# Substitutions in a helical minibinder against a DUF4248 domain-containing protein

## The binding site and the starting design

The site poses a mixed chemical problem: a greasy, partly aromatic surface lies beside charged and polar side chains, so a binder must bury nonpolar groups while matching charge at the edges. The target is a DUF4248 domain-containing protein from *Larkinella terrae*. Every structure, gain, loss and neutral result below is a computational estimate, not a measurement.

Target sequence: MVTTMKKQGPGFRKKVNLFEYDPNRIAFETAYKSFGRSHRQIARQEFCKIHGIQEHTFRAKLCGVQKTYEREAQWMQLFDPYTQAMA

Starting binder sequence: PSPASRARIRELNRRLERLERELERVDERLKRARAEGASDGVIRRLEREDDRVYDQILETLRQLKAAA

The two are predicted to dock like this:
């Protein structure tokens, strides 16, 4: 069990986001947040559907608590929710 | 967008839907194989099949981006 430092203020985390600075996570988050609010919902729903994951897992990948793989970052970078809305 | 552009986008979206269903089927087979204790060879074969389908999905997404 990881011992937390109790003296650290709100700006420090006892929770370890092991993948926070992982290039794949950064690329994934950057692509996802580039969409408008309603289009983010489309992208999130499609991502979760195709990868067989729940939304809480999606959020864990987004913040770096769980690993985002290269193919997942590539998917988000390539996904265009606007062409889906056109169809 | 031109009528030709719209037709290509519709075709690519239909292909994407087919590939997504195929990926779902491969993923279900992989999940079942793992639960049933299938051999490493069977697992690796299914993982390669999953990778191949996923690569086709990414390529289809590239084509959609170029068509838009």
């Amino acid at each position: 069990m990881v011992t937390t430092m109790k003296k650290q203020g709100p700006g420090f985390r006892k929770k370890v986001n092991l993948f926070e600075y992982d290039p794949n996570r950064i690329a994934f988050e950057t692509a996802y947040k580039s969409f408008g609010r309603s289009h983010r919902q489309i992208a999130r729903q499609e991502f979760c559907k195709i990868h067989g994951i729940q939304e809480h897992t999606f959020r864990a990948k987004l913040c770096g608590v769980q690993k985002t793989y290269e193919r997942e970052a590539q998917w988000m970078q390539l996904f265009d929710p606007y062409t889906q809305a056109m169809a | 967008p031109s009528p030709a552009s719209r037709a290509r986008i519709r075709e690519l979206n239909r292909r994407l839907e087919r590939l997504e269903r195929e990926l779902e089927r491969v993923d279900e087979r992989l999940k079942r194989a793992r639960a049933e204790g299938a051999s490493d060879g069977v697992i690796r074969r299914l993982e390669r099949e999953d990778d191949r389908v996923y690569d086709q999905i990414l390529e289809t997404l590239r084509q959609l981006k170029a068509a838009a």

The target offered Ile50, Trp75, Leu78 and Met86 as nonpolar surface, with Glu46, Lys49 and Arg71 as charged neighbors. The binder, a 68-residue minibinder, met them with two helices. In helix 1, Ile9 lay against Met86, and Leu23 against Ile50. In helix 2, Asp50 and Asp51 formed salt bridges with Arg71, Tyr54 contacted His51, Arg71 and Trp75, and Leu58 and Leu61 covered Trp75 and Leu78. This design was the first parent.

## Glu20Arg/Asp50Lys/Leu61Val

In the parent, Glu20 packed on the target's Ile50 but sat near the like-charged Glu46. Asp50 formed a salt bridge with Arg71, and Leu61 packed on Trp75 and Leu78. When Glu20Arg/Asp50Lys/Leu61Val was modeled, the predicted complex was destabilized, and the parent was kept. Arg20 now sat near the target's Lys49, Lys50 made no steady contact, and Val61 kept only Leu78. Binder Asp55 gained a salt bridge with Arg71. Unfavorable charge placement probably contributed, although the three substitutions cannot be separated.

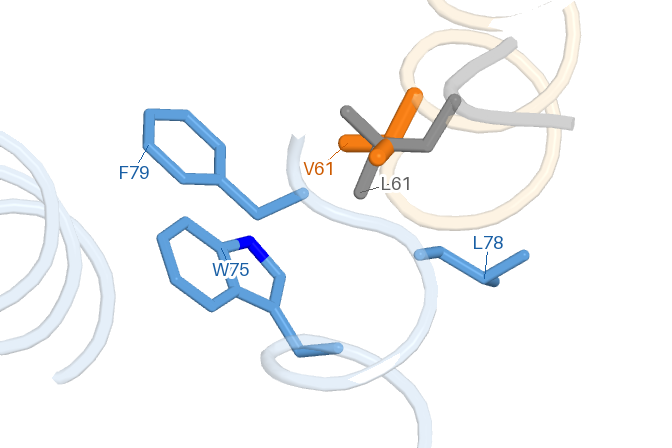
Close-up of Leu61Val, with the old side chain in gray, the new one in orange and the target's Trp75, Leu78 and Phe79 in blue. Dashes in these pictures mark polar contacts in a single prediction; a bond that most other predictions lack is treated as absent in the text.

## Leu58Lys/Lys65Arg

Leu58, in helix 2, packed on the target's Gln74, Trp75 and Leu78. Lys65, near the end of that helix, hydrogen-bonded to the backbone of Gln77. Carrying Leu58Lys/Lys65Arg, the binder was predicted to be severely impaired in binding relative to the parent, which was retained. The model gave no reliable placement, so new contacts could not be read. A charged lysine in place of leucine on a nonpolar patch is a likely cause.

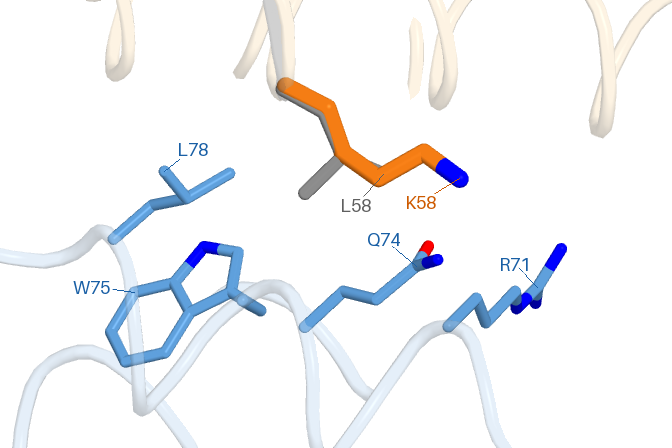
Close-up of Leu58Lys laid onto the earlier design's pose, with the target's Arg71, Gln74, Trp75 and Leu78.

## Asp50Glu/Asp51Pro/Ile57Asn

Asp50 and Asp51 both formed salt bridges with the target's Arg71, while Ile57 packed on Ile50. According to the structural model, Asp50Glu/Asp51Pro/Ile57Asn sharply decreased predicted binding to the target, and the parent stayed in place. Again, no dependable pose emerged. Loss of the negative charge at position 51, opposite Arg71, may have contributed, but the shares of the three changes are unknown.

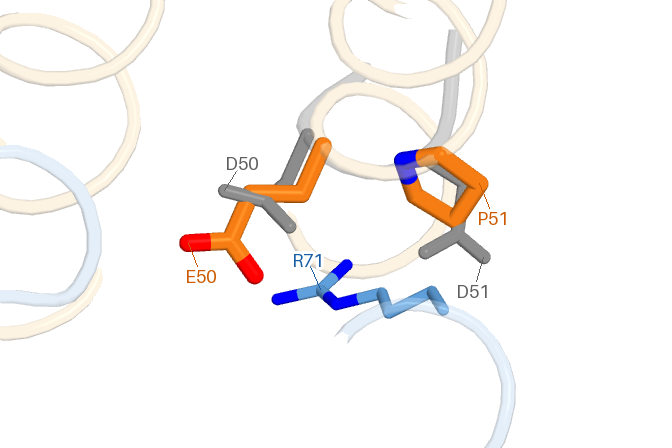
Close-up of Asp50Glu and Asp51Pro laid onto the earlier design's pose, with the target's Arg71.

## Asp27Arg/Leu64Ile

Neither Asp27 in helix 1 nor Leu64 in helix 2 had a steady contact with the target. Scoring of Asp27Arg/Leu64Ile placed it above the parent in predicted binding, and it became the new parent. Arg27 came within slight reach of the target's Ile50 and His51, and Ile64 packed on Thr83. The added contact at two formerly idle positions plausibly helped, with no way to divide the credit.

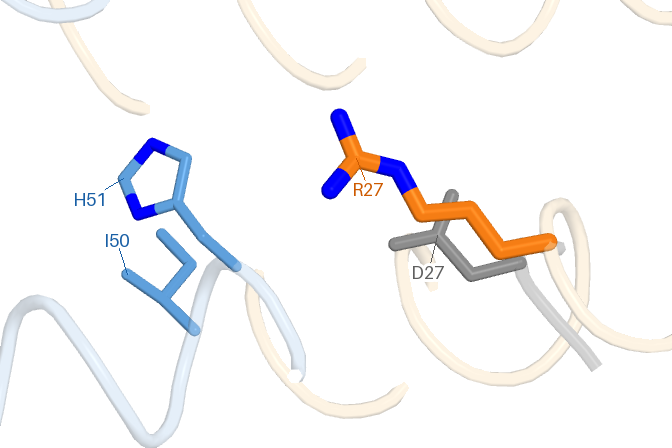
Close-up of Asp27Arg beside the target's Ile50 and His51.

## Leu58Phe/Ala68Thr

Leu58 still covered the target's Gln74, Trp75 and Leu78, and Ala68, in the terminal loop, lay lightly against Asp80 and Thr83. When Leu58Phe/Ala68Thr was modeled, the predicted complex was strongly destabilized, so the parent was kept. Phe58 retained all three of leucine's contacts and Thr68 packed on Thr83. Arg27 gained a hydrogen bond to the backbone of Ile50, while Tyr54 lost its bond to the backbone of Arg71. These contacts do not account for so large a drop; the bulk of phenylalanine is one possible factor.

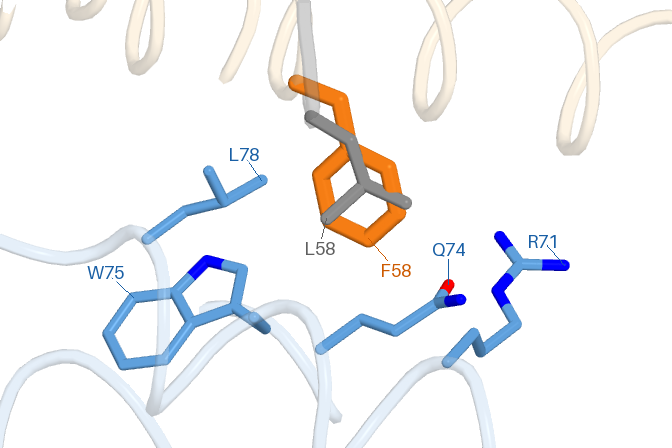
Close-up of Leu58Phe with the target's Arg71, Gln74, Trp75 and Leu78.

## Tyr54Glu/Leu58Gln

Tyr54 packed on the target's His51, Arg71 and Trp75, with hydrogen bonds to His51 and the backbone of Arg71. Leu58 packed on Gln74, Trp75 and Leu78. Carrying Tyr54Glu/Leu58Gln, the binder was predicted to be far weaker in binding than the parent, which remained. The variant's pose was too uncertain to interpret. Replacing an aromatic and a nonpolar side chain with polar ones probably cost buried contact.

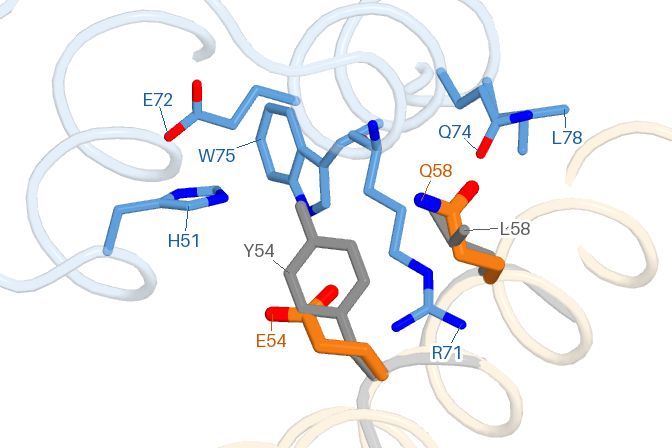
Close-up of Tyr54Glu and Leu58Gln laid onto the earlier design's pose, with the target's His51, Arg71, Glu72, Gln74, Trp75 and Leu78.

## Leu16Lys/Glu17Asp/Glu28Ala

These three helix 1 residues had no steady contact with the target. According to the structural model, Leu16Lys/Glu17Asp/Glu28Ala increased predicted binding to the target, and it was carried forward as the parent. Lys16 made a slight contact with Gln84, Asp17 and Ala28 made none, and Arg27 gained a hydrogen bond to the backbone of Ile50. The extra polar contact may have helped, but the gain cannot be assigned to one substitution.

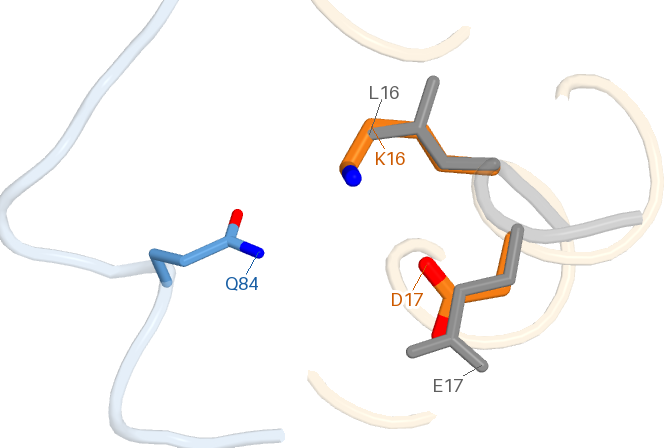
Close-up of Leu16Lys and Glu17Asp near the target's Gln84.

## Asp55Glu/Lys65Glu

Asp55 now formed a salt bridge with the target's Arg71, and Lys65 lightly touched Gln77 and Leu78. Scoring of Asp55Glu/Lys65Glu placed it far below the parent in predicted binding, and the parent was kept. No trustworthy pose was available, so the contacts leave the result unexplained. Asp55Glu preserves charge, whereas Lys65Glu reverses it, which makes the latter the more suspect change.

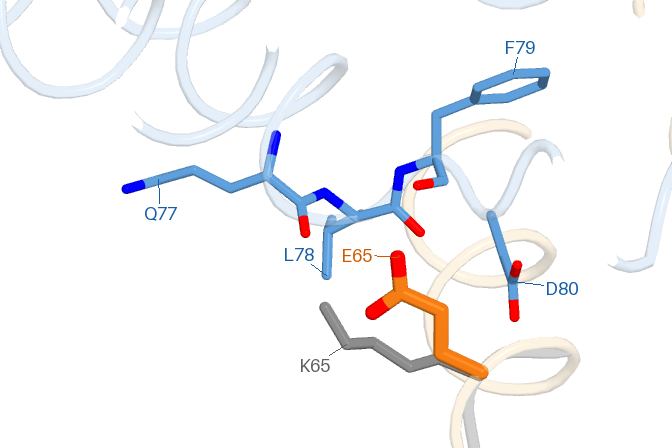
Close-up of Lys65Glu laid onto the earlier design's pose, with the target's Gln77, Leu78, Phe79 and Asp80.

## Leu58Pro/Ala68Ile

Leu58 packed on the target's Gln74, Trp75 and Leu78, and Ala68 lightly touched Asp80 and Thr83. When Leu58Pro/Ala68Ile was modeled, the predicted stability of the complex was essentially unaffected, and the parent was retained. Pro58 kept only faint contact with Gln74 and Leu78, while Ile68 packed on Thr83. Lys16 gained a hydrogen bond to Gln84 and Tyr54 gained packing on Ile50, but the Asp55 salt bridge with Arg71 disappeared. New nonpolar contact from Ile68 may have offset part of the loss at position 58.

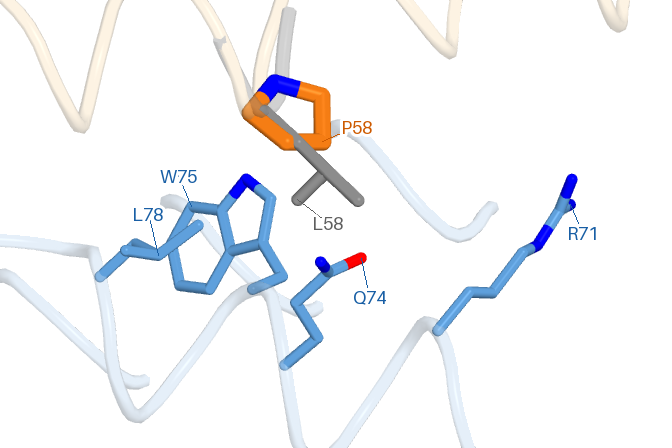
Close-up of Leu58Pro with the target's Arg71, Gln74, Trp75 and Leu78.

## Arg10Met/Tyr54His

Arg10, in helix 1, packed on the target's Ala87. Tyr54 packed on His51, Arg71 and Trp75 and hydrogen-bonded to His51 and the backbone of Arg71. Carrying Arg10Met/Tyr54His, the binder was predicted to be much impaired in binding relative to the parent, which stayed. Met10 made no steady contact, and His54 kept packing on His51 and Arg71 but lost Trp75 and both hydrogen bonds. Histidine's smaller ring probably replaced tyrosine poorly, with Arg10Met as a possible second cause.

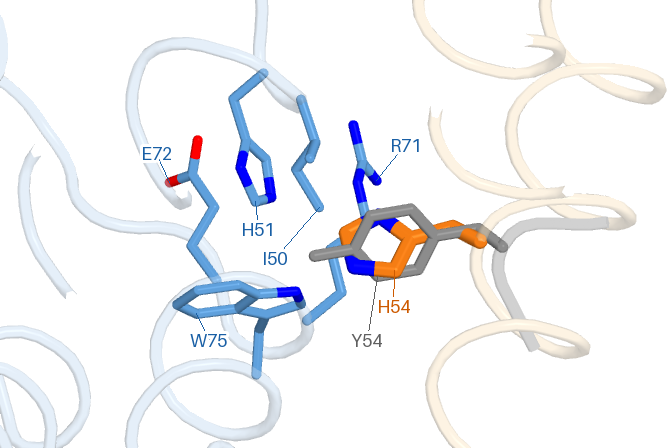
Close-up of Tyr54His with the target's Ile50, His51, Arg71, Glu72 and Trp75.

## Ile9Leu/Tyr54Lys/Ile64Leu

Ile9 packed on the target's Thr83 and Met86, Ile64 packed on Thr83, and Tyr54 held its contacts with His51, Arg71 and Trp75. According to the structural model, Ile9Leu/Tyr54Lys/Ile64Leu decreased predicted binding to the target, leaving the parent in place. Leu9 and Leu64 had no steady contacts. Lys54 still packed on Arg71, but there its positive charge faced another, a likely penalty. A new hydrogen bond from Arg62 to Gln74 did not compensate.

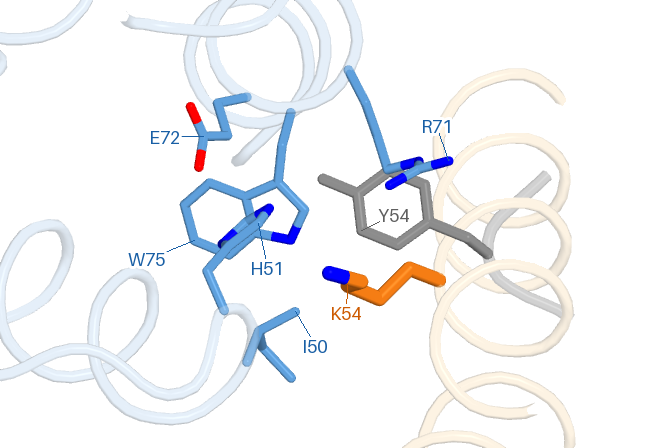
Close-up of Tyr54Lys with the target's Ile50, His51, Arg71, Glu72 and Trp75.

## Ile9Thr/Asn13Gly

Ile9 packed on the target's Thr83 and Met86, and Asn13, one turn along helix 1, hydrogen-bonded to the backbone of Thr83. Scoring of Ile9Thr/Asn13Gly placed it well below the parent in predicted binding, and the parent was kept. Neither new residue made steady contact, and Arg6 also lost its packing on Met86. Glu24 gained a salt bridge with Lys49. The smaller side chains probably left this end of the interface underfilled.

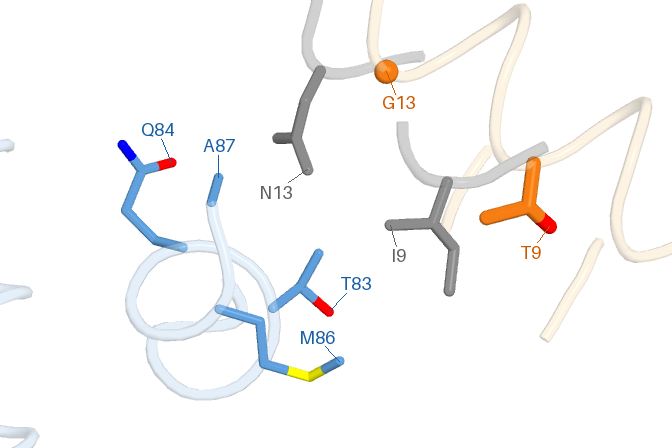
Close-up of Ile9Thr and Asn13Gly with the target's Thr83, Gln84, Met86 and Ala87.

## Tyr54Pro/Arg62Leu

Tyr54 held the same contacts with the target's His51, Arg71 and Trp75, and Arg62 packed on Leu78. When Tyr54Pro/Arg62Leu was modeled, the predicted complex was heavily destabilized, and the parent was retained. Pro54 only grazed Ile50, whereas Leu62 still packed on Leu78. Loss of the aromatic ring and hydroxyl group at position 54 is the likelier cause, though the pair was not separated.

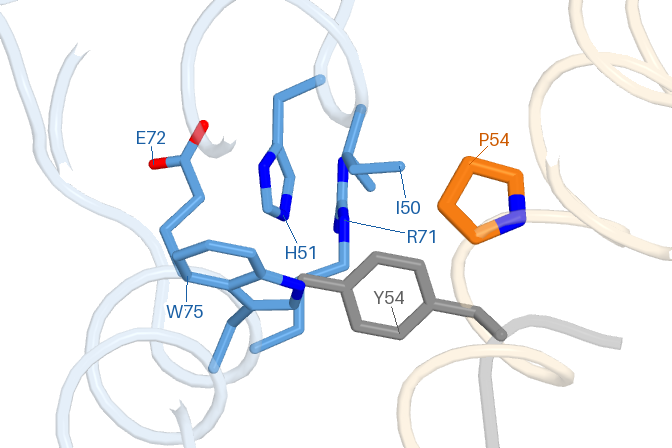
Close-up of Tyr54Pro with the target's Ile50, His51, Arg71, Glu72 and Trp75.

## Glu24Ala/Asp51Glu

Glu24 lightly touched the target's Lys49. Asp51 packed on Arg71 and bonded to it through both a salt bridge and a backbone hydrogen bond. Carrying Glu24Ala/Asp51Glu, the binder was predicted to be about unchanged in binding relative to the parent, which remained. Ala24 had no steady contact, while Glu51 kept the packing and salt bridge but not the backbone hydrogen bond. Conserved negative charge at position 51 probably explains the tolerance.

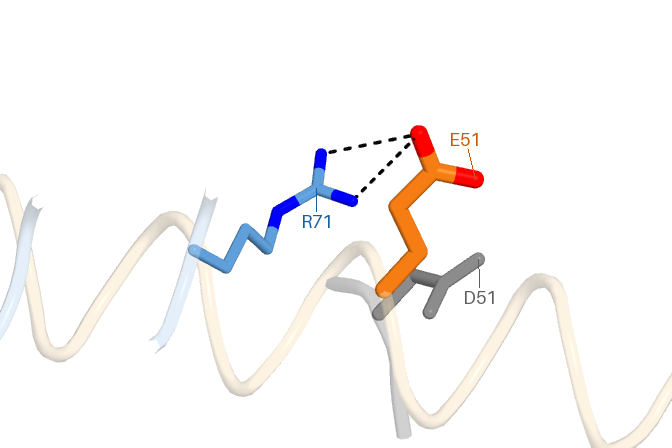
Close-up of Asp51Glu with the target's Arg71.

## Arg10Met/Lys16Ser

Arg10 packed on the target's Ala87, and Lys16 lightly touched Gln84. According to the structural model, Arg10Met/Lys16Ser decreased predicted binding to the target, and the parent was kept. Neither Met10 nor Ser16 made steady contact. The loss of two long, positively charged side chains at this edge may be responsible, but their shares are unknown.

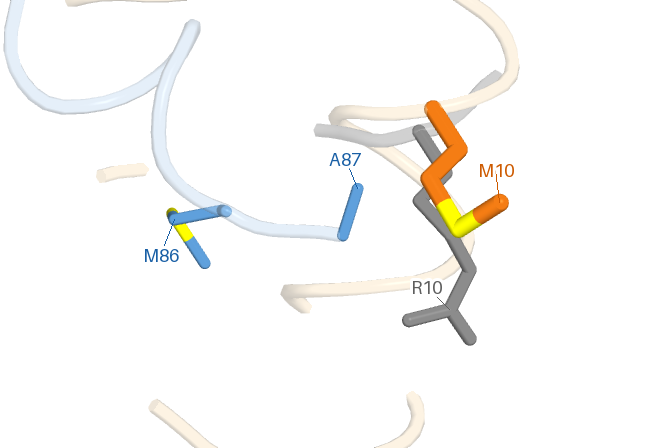
Close-up of Arg10Met with the target's Met86 and Ala87.

## Pro1Leu/Asp50Tyr

Pro1, in the leading loop, lightly touched the target's Met86, and Asp50 no longer had a steady contact. Scoring of Pro1Leu/Asp50Tyr placed it above the parent in predicted binding, and it became the new parent. Leu1 packed on Met86, Tyr50 packed on Arg71, and Arg27 gained packing on His51. These outweighed the loss of Tyr54's hydrogen bond to the backbone of Arg71 and of Ile57's packing on Ile50. Added nonpolar and aromatic contact is a reasonable explanation, shared between the two.

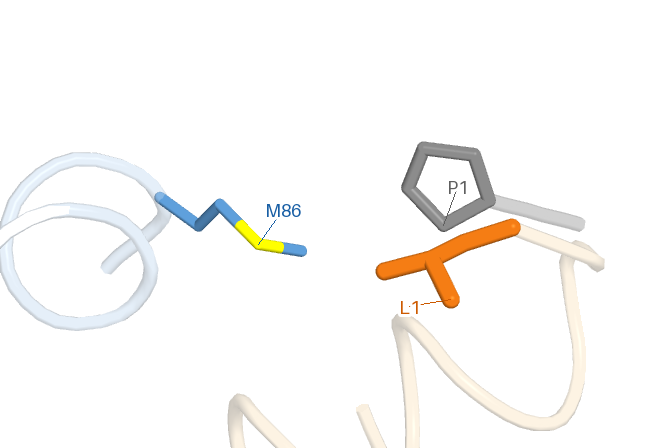
Close-up of Pro1Leu with the target's Met86.

## The final design

The Pro1Leu/Asp50Tyr variant was the overall best, and its predicted binding was far better than that of the starting design. It also carried Asp27Arg/Leu64Ile and Leu16Lys/Glu17Asp/Glu28Ala. In its modeled interface, Lys16 formed a salt bridge with the target's Glu46 and a hydrogen bond to Gln84.

Final binder sequence: LSPASRARIRELNRRKDRLERELERVRARLKRARAEGASDGVIRRLEREYDRVYDQILETLRQIKAAA

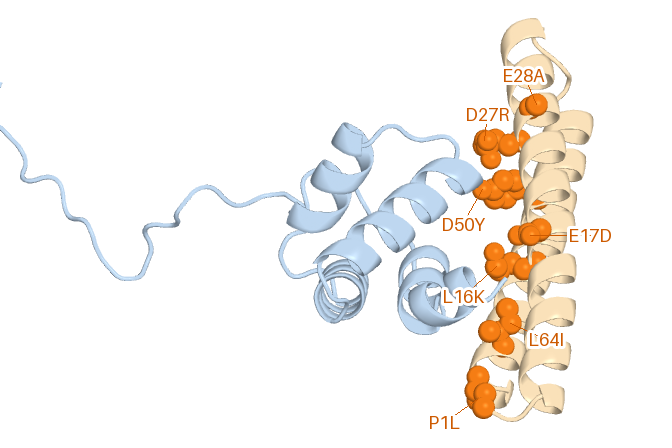
The whole final complex, with the target in pale blue, the binder in pale orange and the side chains that differ from the start as orange spheres.

## What this target wants from a binder

The predictions favored tyrosine at position 54, against the target's His51 and Arg71. Glutamate, histidine, lysine and proline there all accompanied losses, though always alongside other substitutions. Position 58 favored leucine over lysine, glutamine or phenylalanine against Trp75 and Leu78; the neutral result with proline leaves that preference less than absolute.

Near Thr83 and Met86, isoleucine at position 9 was favored over leucine or threonine, again in combined variants, and leucine at position 1 accompanied a gain. Position 51 favored a negative charge facing Arg71, with aspartate and glutamate about equally acceptable. Position 50 did not require one: tyrosine accompanied a gain, while lysine accompanied a loss.

Arginine at 27 and lysine at 16 appeared in improved variants, and arginine at 10 was favored over methionine. Lysine at 65 was safer than arginine or glutamate, for reasons the contacts did not show. The predictions therefore advise against polar replacements on the Trp75 and Leu78 patch, positive charge facing Arg71, and shortened side chains near Thr83 and Met86.